The target was a DUF4180 domain-containing protein from Labedella: MESITYGENTVLLVDELGGALSTPDDATTLLEAAFSEHATVVAVPVGRFDPLFFDLSTGFAGEFLQKFVTYRIAIAIVGDISETIAGSAALSAFVVESNRGAHVWFVPDVSAIESLVGRLDPR

The starting binder was a nanobody: QVQLQESGGGLVQAGGSLRLSCAASGTISGISSMGWYRQAPGKERELVAGIFISGSTVYADSVKGRFTISRDNAKNTVYLQMNSLKPEDTAVYYCAVFRISGGGRYKLYYYWGQGTQVTVSS

Computed backbone of the complex, before any changes:
């Protein structure tokens, strides 16, 4: 995994290729990597998630993402889920509310993270 | 492109069983997750059961203990075993496959079957 830095914020870039993220324990593994790299943000390509992550009724997104909130590491979900959002009012609302905050961001690409790190608490 | 065909629906008396199958044509990798959804008249489509890429499963509370999702990756087929059926289970059942495709690994797609009717009589 590579990283990029914006001021005091290090963003851990999760590789596009790898096993599907499908359990809350997978979030713990990413958080351990983030702590090892002193990252404040973990950027995850949408294709690394099990697609059932994006069906909120499975409960997976809630459990997975809560780990990041608990450990105060932001997560950026990178890519295009527009077709999925169009089919789900619940997901659309979740994306809108998440993007207003400082914990979970749905962004089209990694470069969009630069403007969001200003919302994070000082390390 | 993925096309899905459900089968195994029908009319059954309460307490009975049905087994739904969904055969996929086209390219499905073993890394796709799959699910069964249902829609009763006047209601929104709801998840019944999902099977993650890892093989882990999830079920709606209303069907836990009665329904079992499984798949056979070699046959590109997902199954729903429905036991102890109730009239409230009456709906059109759709299978779904979730896929990553397009010009990058950053786009998600859903593929839906045409649906199969399940009717549970009192």
């Amino acid at each position: 995994m590579e990283s990029i830095t914006y001021g005091e914020n290090t963003v851990l870039l999760v590789d596009e290729l790898g096993g599907a993220l499908s359990t809350p324990d997978d979030a713990t593994t990413l958080l351990e990597a983030a702590f090892s790299e002193h990252a404040t943000v973990v950027a995850v390509p949408v294709g690394r998630f099990d697609p059932l992550f994006f069906d909120l009724s499975t409960g997976f997104a809630g459990e997975f993402l809560q780990k990041f909130v608990t450990y105060r590491i932001a997560i950026a979900i990178v890519g295009d889920i527009s077709e999925t959002i169009a089919g789900s009012a619940a997901l659309s609302a979740f994306v809108v509310e998440s993007n207003r905050g400082a914990h979970v961001w749905f962004v089209p690409d990694v470069s969009a993270i630069e403007s969001l790190v200003g919302r994070l608490d000082p390390r | 492109q993925v096309q899905l065909q459900e089968s195994g629906g029908g009319l059954v008396q309460a307490g009975g069983s049905l087994r739904l199958s969904c055969a996929a044509s086209g390219t499905i990798s073993g890394i796709s997750s799959m699910g069964w959804y249902r829609q009763a008249p006047g209601k929104e489509r709801e998840l019944v059961a999902g099977i993650f890429i890892s093989g882990s499963t999830v079920y709606a509370d209303s069907v836990k203990g009665r329904f079992t999702i499984s798949r056979d990756n070699a046959k590109n087929t997902v199954y729903l075993q429905m036991n102890s059926l109730k009239p409230e289970d009456t709906a059109v059942y759709y299978c779904a496959v979730f896929r990553i495709s397009g010009g990058g690994r950053y786009k998600l797609y859903y593929y839906w079957g045409q649906g199969t009717q399940v009717t549970v009589s009192s």

The site combined a hydrophobic patch on the target (Val46, Pro51, Leu52, Phe54, Phe60) with several acidic residues (Glu16, Asp50, Asp55, Asp80, Glu83). The nanobody's CDR1 and CDR2 loops gathered around target Asp50 and Leu52, while CDR3 reached toward Gly47 and Asp80. Numbering is sequential along each chain. Every structure and outcome described here was computed, not measured. Each nanobody mutant was compared with the parent sequence, meaning the best design up to that point.

The first mutant, with aspartate in place of Ser54 and methionine in place of Tyr106, was expected to be a far weaker binder. Ser54 had hydrogen-bonded to target Ser22, and Tyr106 to target Glu16. The mutant could not be placed reliably, so the part each replacement played was unclear.

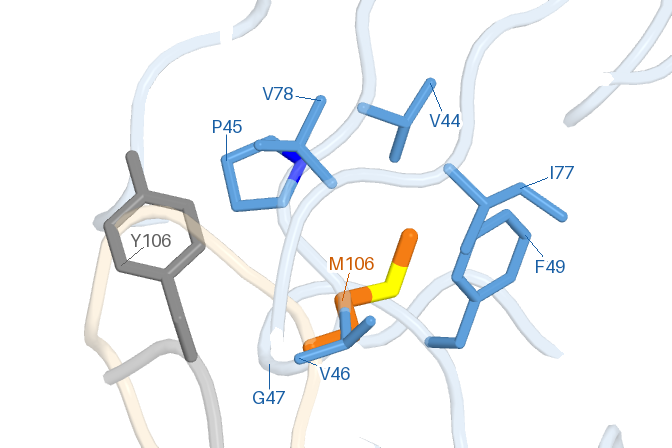
Methionine (orange) in place of Tyr106 (gray), laid onto the parent pose near target Pro45, Val46 and Val78 (blue). In every panel, a dashed line is a polar contact in that particular model; the text counts only contacts that most of the models share.

With tyrosine in place of Ile53 and histidine in place of Tyr106, predicted affinity was lower. Position 53 kept its backbone hydrogen bond to target Asp50 but lost contact with Ala20. Histidine still bonded to target Glu16, yet gave up the packing against Pro45, Val78 and Gly79 and the backbone bond to Asp80.

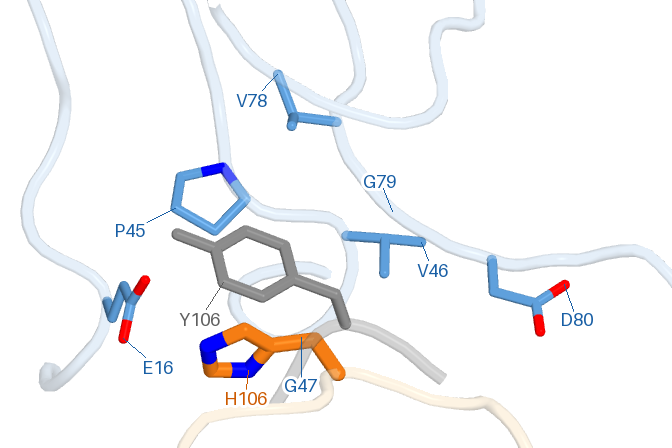
Histidine in place of Tyr106, with target Glu16, Gly47 and Asp80.

Glycine in place of both Arg105 and Tyr106 left predicted affinity about level, and the parent sequence was retained. The original residues had rested against target Glu16 and made backbone bonds to Gly47 and Asp80, whereas the glycines only grazed the surface. The contacts did not explain why this cost so little.

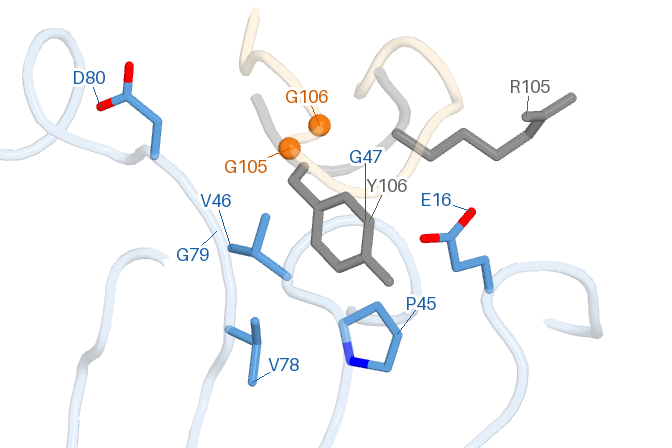
Glycines in place of Arg105 and Tyr106, with target Glu16, Val46 and Asp80.

Arginine in place of Ile53 made the modelled interaction much weaker. Isoleucine had lain against target Ala20 and Asp50, and no dependable complex emerged with arginine. A long, charged side chain apparently fitted poorly here despite the nearby acid.

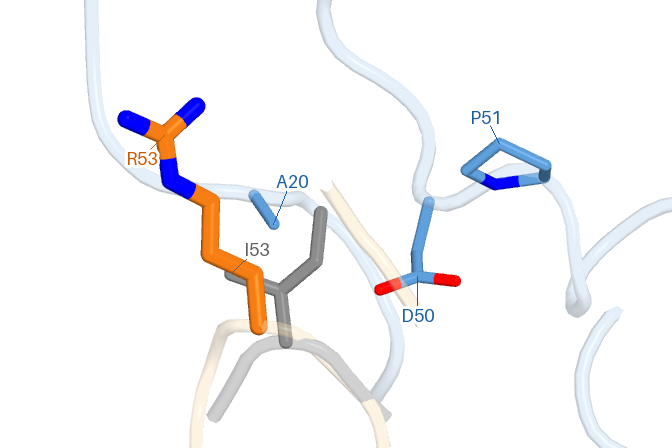
Arginine in place of Ile53, with target Ala20, Asp50 and Pro51.

With tryptophan in place of Tyr106, the modelled interface deteriorated. The larger ring settled against target Val46 and Gly47, but the hydrogen bonds to Glu16 and Asp80 disappeared, as did the backbone bond from binder Arg105 to target Gly47. These losses probably outweighed the new packing.

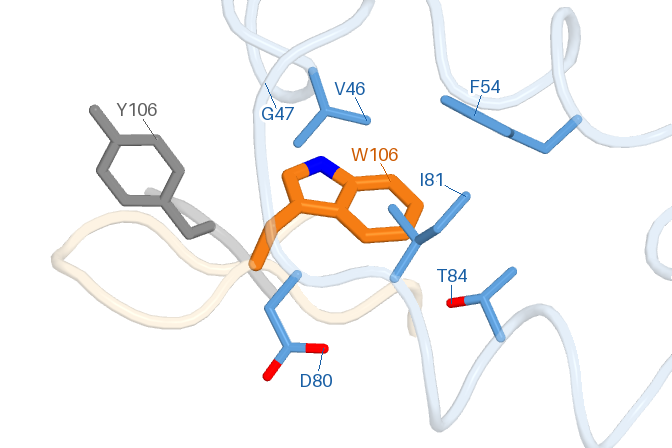
Tryptophan in place of Tyr106, with the parent laid onto the new pose near target Val46, Gly47 and Asp80.

The mutant with asparagine in place of Ile100 was far inferior by the score. Isoleucine had covered target Gly47, and the mutant's placement was uncertain, suggesting that a polar amide could not stand in for this nonpolar contact.

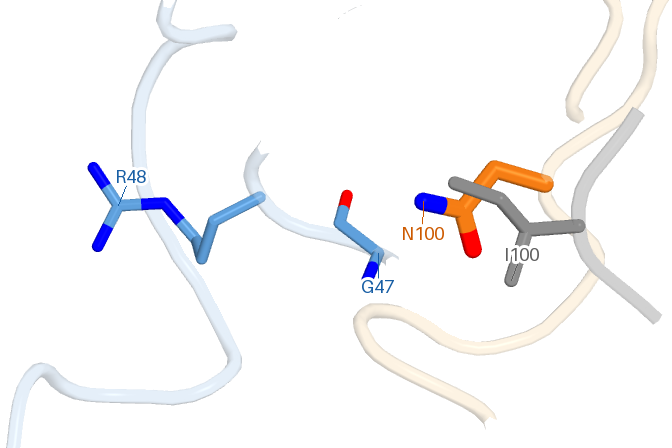
Asparagine in place of Ile100, laid onto the parent pose near target Gly47 and Arg48.

Isoleucine in place of Phe98, together with threonine in place of Arg99, gave higher predicted affinity, and both entered the parent sequence. Ile98 kept the contacts with target Pro51 and Leu52, while Thr99 merely brushed Pro51, where arginine had had no steady partner. The nanobody shifted, moving its Ile100 from target Gly47 onto Pro51 and Phe54 and giving its Arg105 a salt bridge to target Asp80. This new seating may have explained the gain, which could not be assigned to either replacement alone.

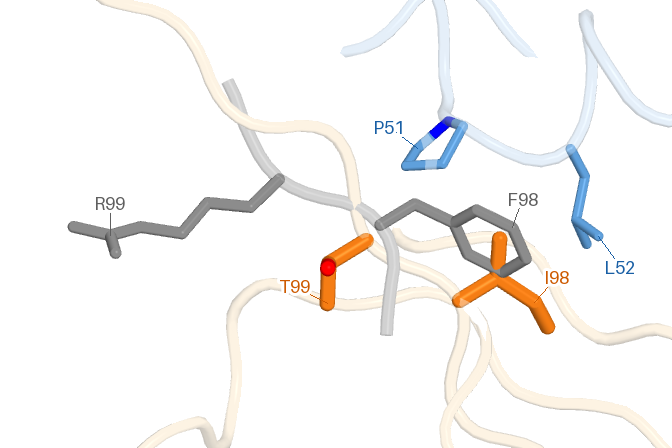
Isoleucine in place of Phe98 and threonine in place of Arg99, with target Pro51 and Leu52.

Predicted affinity was far lower with leucine in place of Ser33 and aspartate in place of Ile98. Ser33 had hydrogen-bonded to target Asp50, which a leucine side chain cannot do, and aspartate would have brought a charge against target Pro51 and Leu52. Either change might account for the lack of a convincing complex.

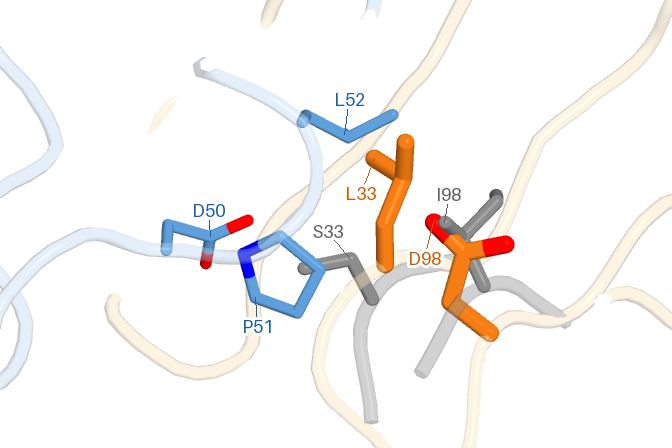
Leucine in place of Ser33 and aspartate in place of Ile98, laid onto the parent pose near target Asp50, Pro51 and Leu52.

Arginine in place of Tyr106 and lysine in place of Leu108 greatly weakened the modelled interaction. Tyr106 had covered target Val46, Gly47 and Ile81, and Leu108 had met target Pro51, Phe54 and Thr84. The mutant had no clear seating, perhaps because charges suited this largely nonpolar surface poorly.

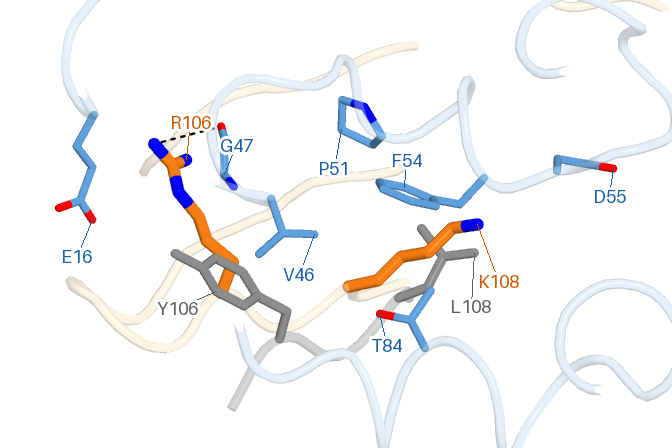
Arginine in place of Tyr106 and lysine in place of Leu108, with target Val46, Pro51 and Phe54.

A mutant carrying leucine in place of Phe52 and glycine in place of Arg105 was expected to be a much weaker binder. Phe52 had touched target Ser22, Asp50, Leu52 and Phe60, and Arg105 had formed salt bridges with target Asp80 and Glu83. Losing those bridges was a plausible cause, although the new structure was too uncertain to interpret.

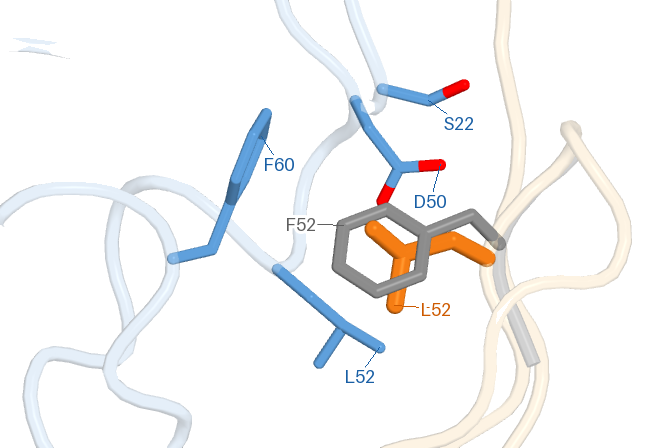
Leucine in place of Phe52, with target Ser22, Asp50, Leu52 and Phe60.

With arginine in place of Phe52 and tyrosine in place of Arg105, the mutant was far inferior by the score. No trustworthy arrangement was found. The pair removed the same salt bridges and introduced a charge where phenylalanine had met target Leu52 and Phe60, and either could have been costly.

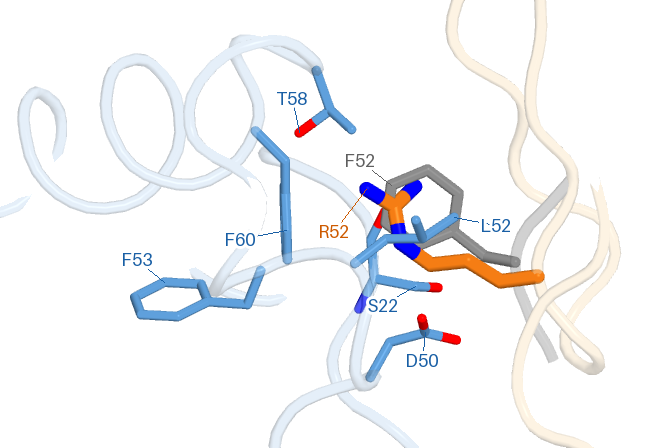
Arginine in place of Phe52, laid onto the parent pose near target Asp50, Leu52 and Phe60.

The modelled interface deteriorated sharply with aspartate in place of Ser33 and phenylalanine in place of Tyr106. The new contacts could not be established. Phenylalanine removed only a hydroxyl, whereas aspartate exchanged the hydrogen-bond partner of target Asp50 for a like charge, making it the likelier culprit.

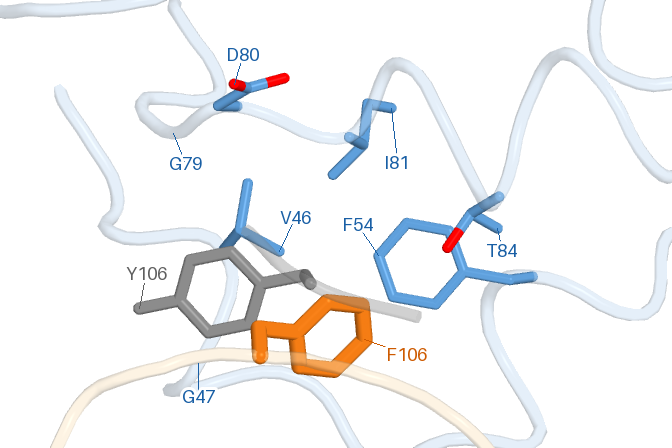
Phenylalanine in place of Tyr106, laid onto the parent pose near target Val46, Gly47 and Ile81.

Aspartate in place of Gly50 and threonine in place of Ile100 gave much lower predicted affinity. Gly50 had grazed target Leu52, and Ile100 had lain on target Pro51 and Phe54. Both replacements added polarity beside the hydrophobic patch, possibly explaining why the mutant could not be positioned reliably.

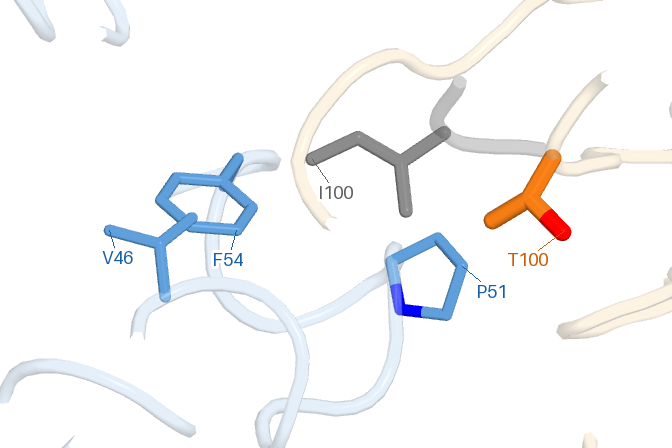
Threonine in place of Ile100, laid onto the parent pose near target Val46, Pro51 and Phe54.

With lysine in place of Met34 and leucine in place of Phe52, the modelled interaction got stronger, and this mutant became the parent sequence. Leucine retained the phenylalanine's partners, and lysine, like methionine, only skimmed target Leu52. Binder Ile53 and Ser54 gained backbone hydrogen bonds to target Ser22, and Ile53 again met target Ala20. The smaller leucine may have let CDR2 settle closer, but neither replacement was tested alone.

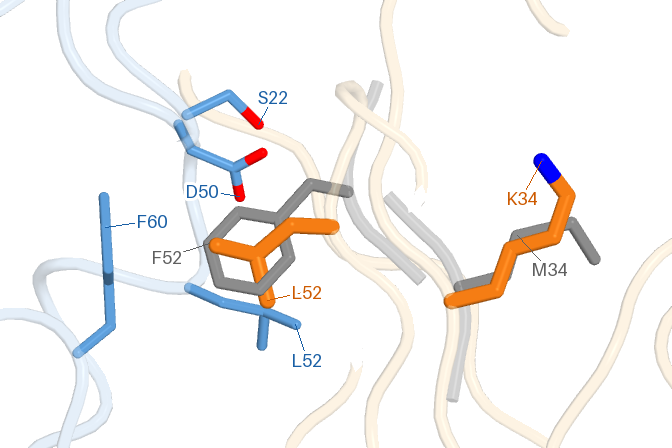
Leucine in place of Phe52 and lysine in place of Met34, with target Ser22, Leu52 and Phe60.

Tryptophan in place of Tyr106, tried on this parent sequence, improved the modelled interface and was carried forward. It kept the contacts with target Val46 and Gly47, added Gly79, and preserved the backbone bonds to Asp80 and Thr84. In the starting nanobody the same replacement had cost the Asp80 bond, so the shifted loop presumably accommodated the larger ring better.

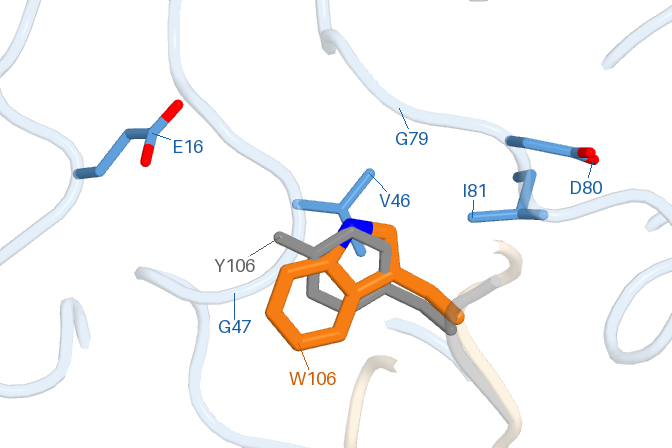
Tryptophan in place of Tyr106, with target Val46, Gly47, Gly79 and Asp80.

Phenylalanine in place of Lys34 and arginine in place of Trp106 were expected to make a far weaker binder. Position 34 remained peripheral. Arginine formed a salt bridge with target Glu16 but left Val46, Gly47 and Gly79, suggesting that an ion pair did not repay the lost aromatic packing.

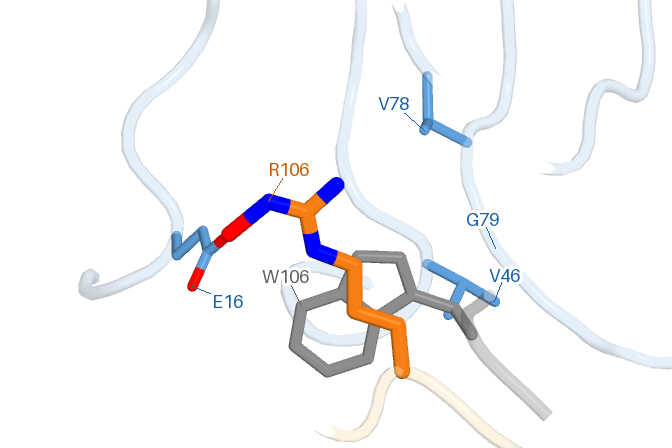
Arginine in place of Trp106, with the parent laid onto the new pose near target Glu16, Val46 and Gly79.

Predicted affinity was much lower with serine in place of Ile100 and tyrosine in place of Trp106. Serine scarcely reached target Pro51 and lost Phe54, and binder Leu108 lost its backbone bond to target Thr84. Tyrosine kept most of the tryptophan's contacts and had served in earlier parents, so serine probably caused much of the decline.

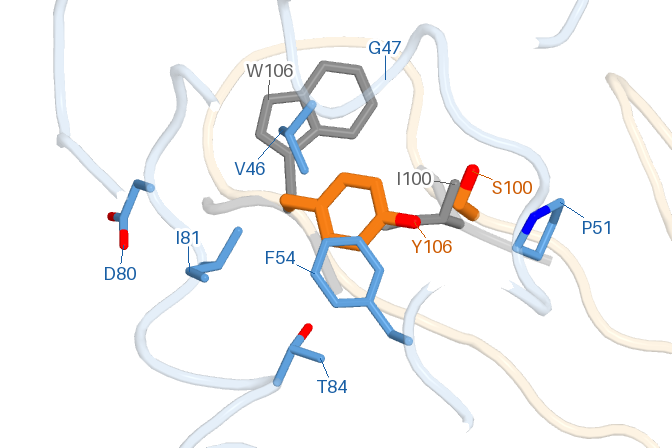
Serine in place of Ile100 and tyrosine in place of Trp106, with target Val46, Pro51 and Phe54.

Alanine in place of Ile51 and methionine in place of Leu108 left the mutant far inferior by the score. Ile51 had hardly touched target Leu52, whereas Leu108 had rested on target Pro51 and Phe54. Without a credible complex, poorer packing could not be distinguished from lost support for CDR2.

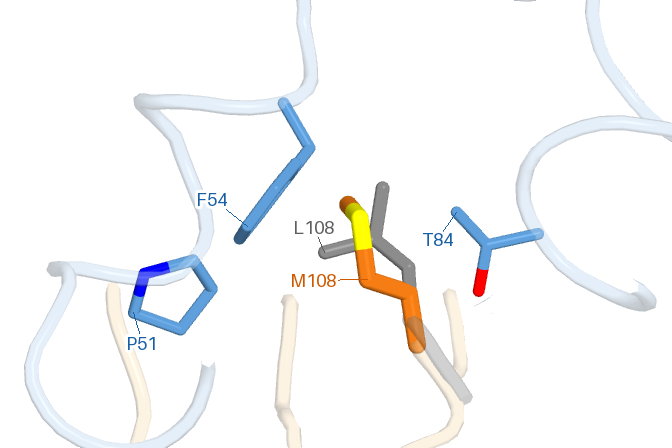
Methionine in place of Leu108, with target Pro51, Phe54 and Thr84.

The best design carried Lys34, Leu52, Ile98, Thr99 and Trp106. Its interface was modelled with confidence, and its predicted affinity was far higher than at the start: QVQLQESGGGLVQAGGSLRLSCAASGTISGISSKGWYRQAPGKERELVAGILISGSTVYADSVKGRFTISRDNAKNTVYLQMNSLKPEDTAVYYCAVITISGGGRWKLYYYWGQGTQVTVSS

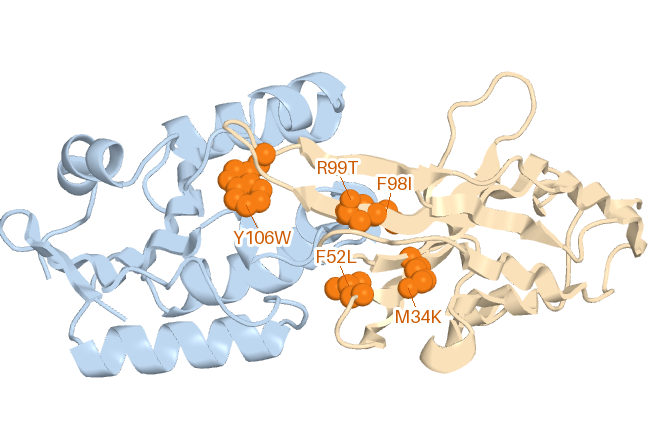
The final complex, with the target pale blue, the nanobody pale orange and the replaced side chains as orange spheres.

The predictions favored a binder that covered target Pro51, Leu52, Phe54 and Phe60 with aliphatic side chains at its positions 52, 98, 100 and 108, and kept isoleucine at 53 against target Ala20. At 106 they favored a large aromatic ring over target Val46 and Gly47, provided the backbone bond to Asp80 survived. Polar contacts surrounded this core: binder Ser33 to target Asp50, Ser54 to target Ser22, Tyr37 and Tyr110 to target Asp55, and Arg105 to target Asp80. The predictions disfavored arginine at 53 and polar residues at 100. On the less direct evidence of paired replacements, they also disfavored charges at 33, 50, 52, 98, 106 or 108, and the removal of Arg105 once it had formed a salt bridge.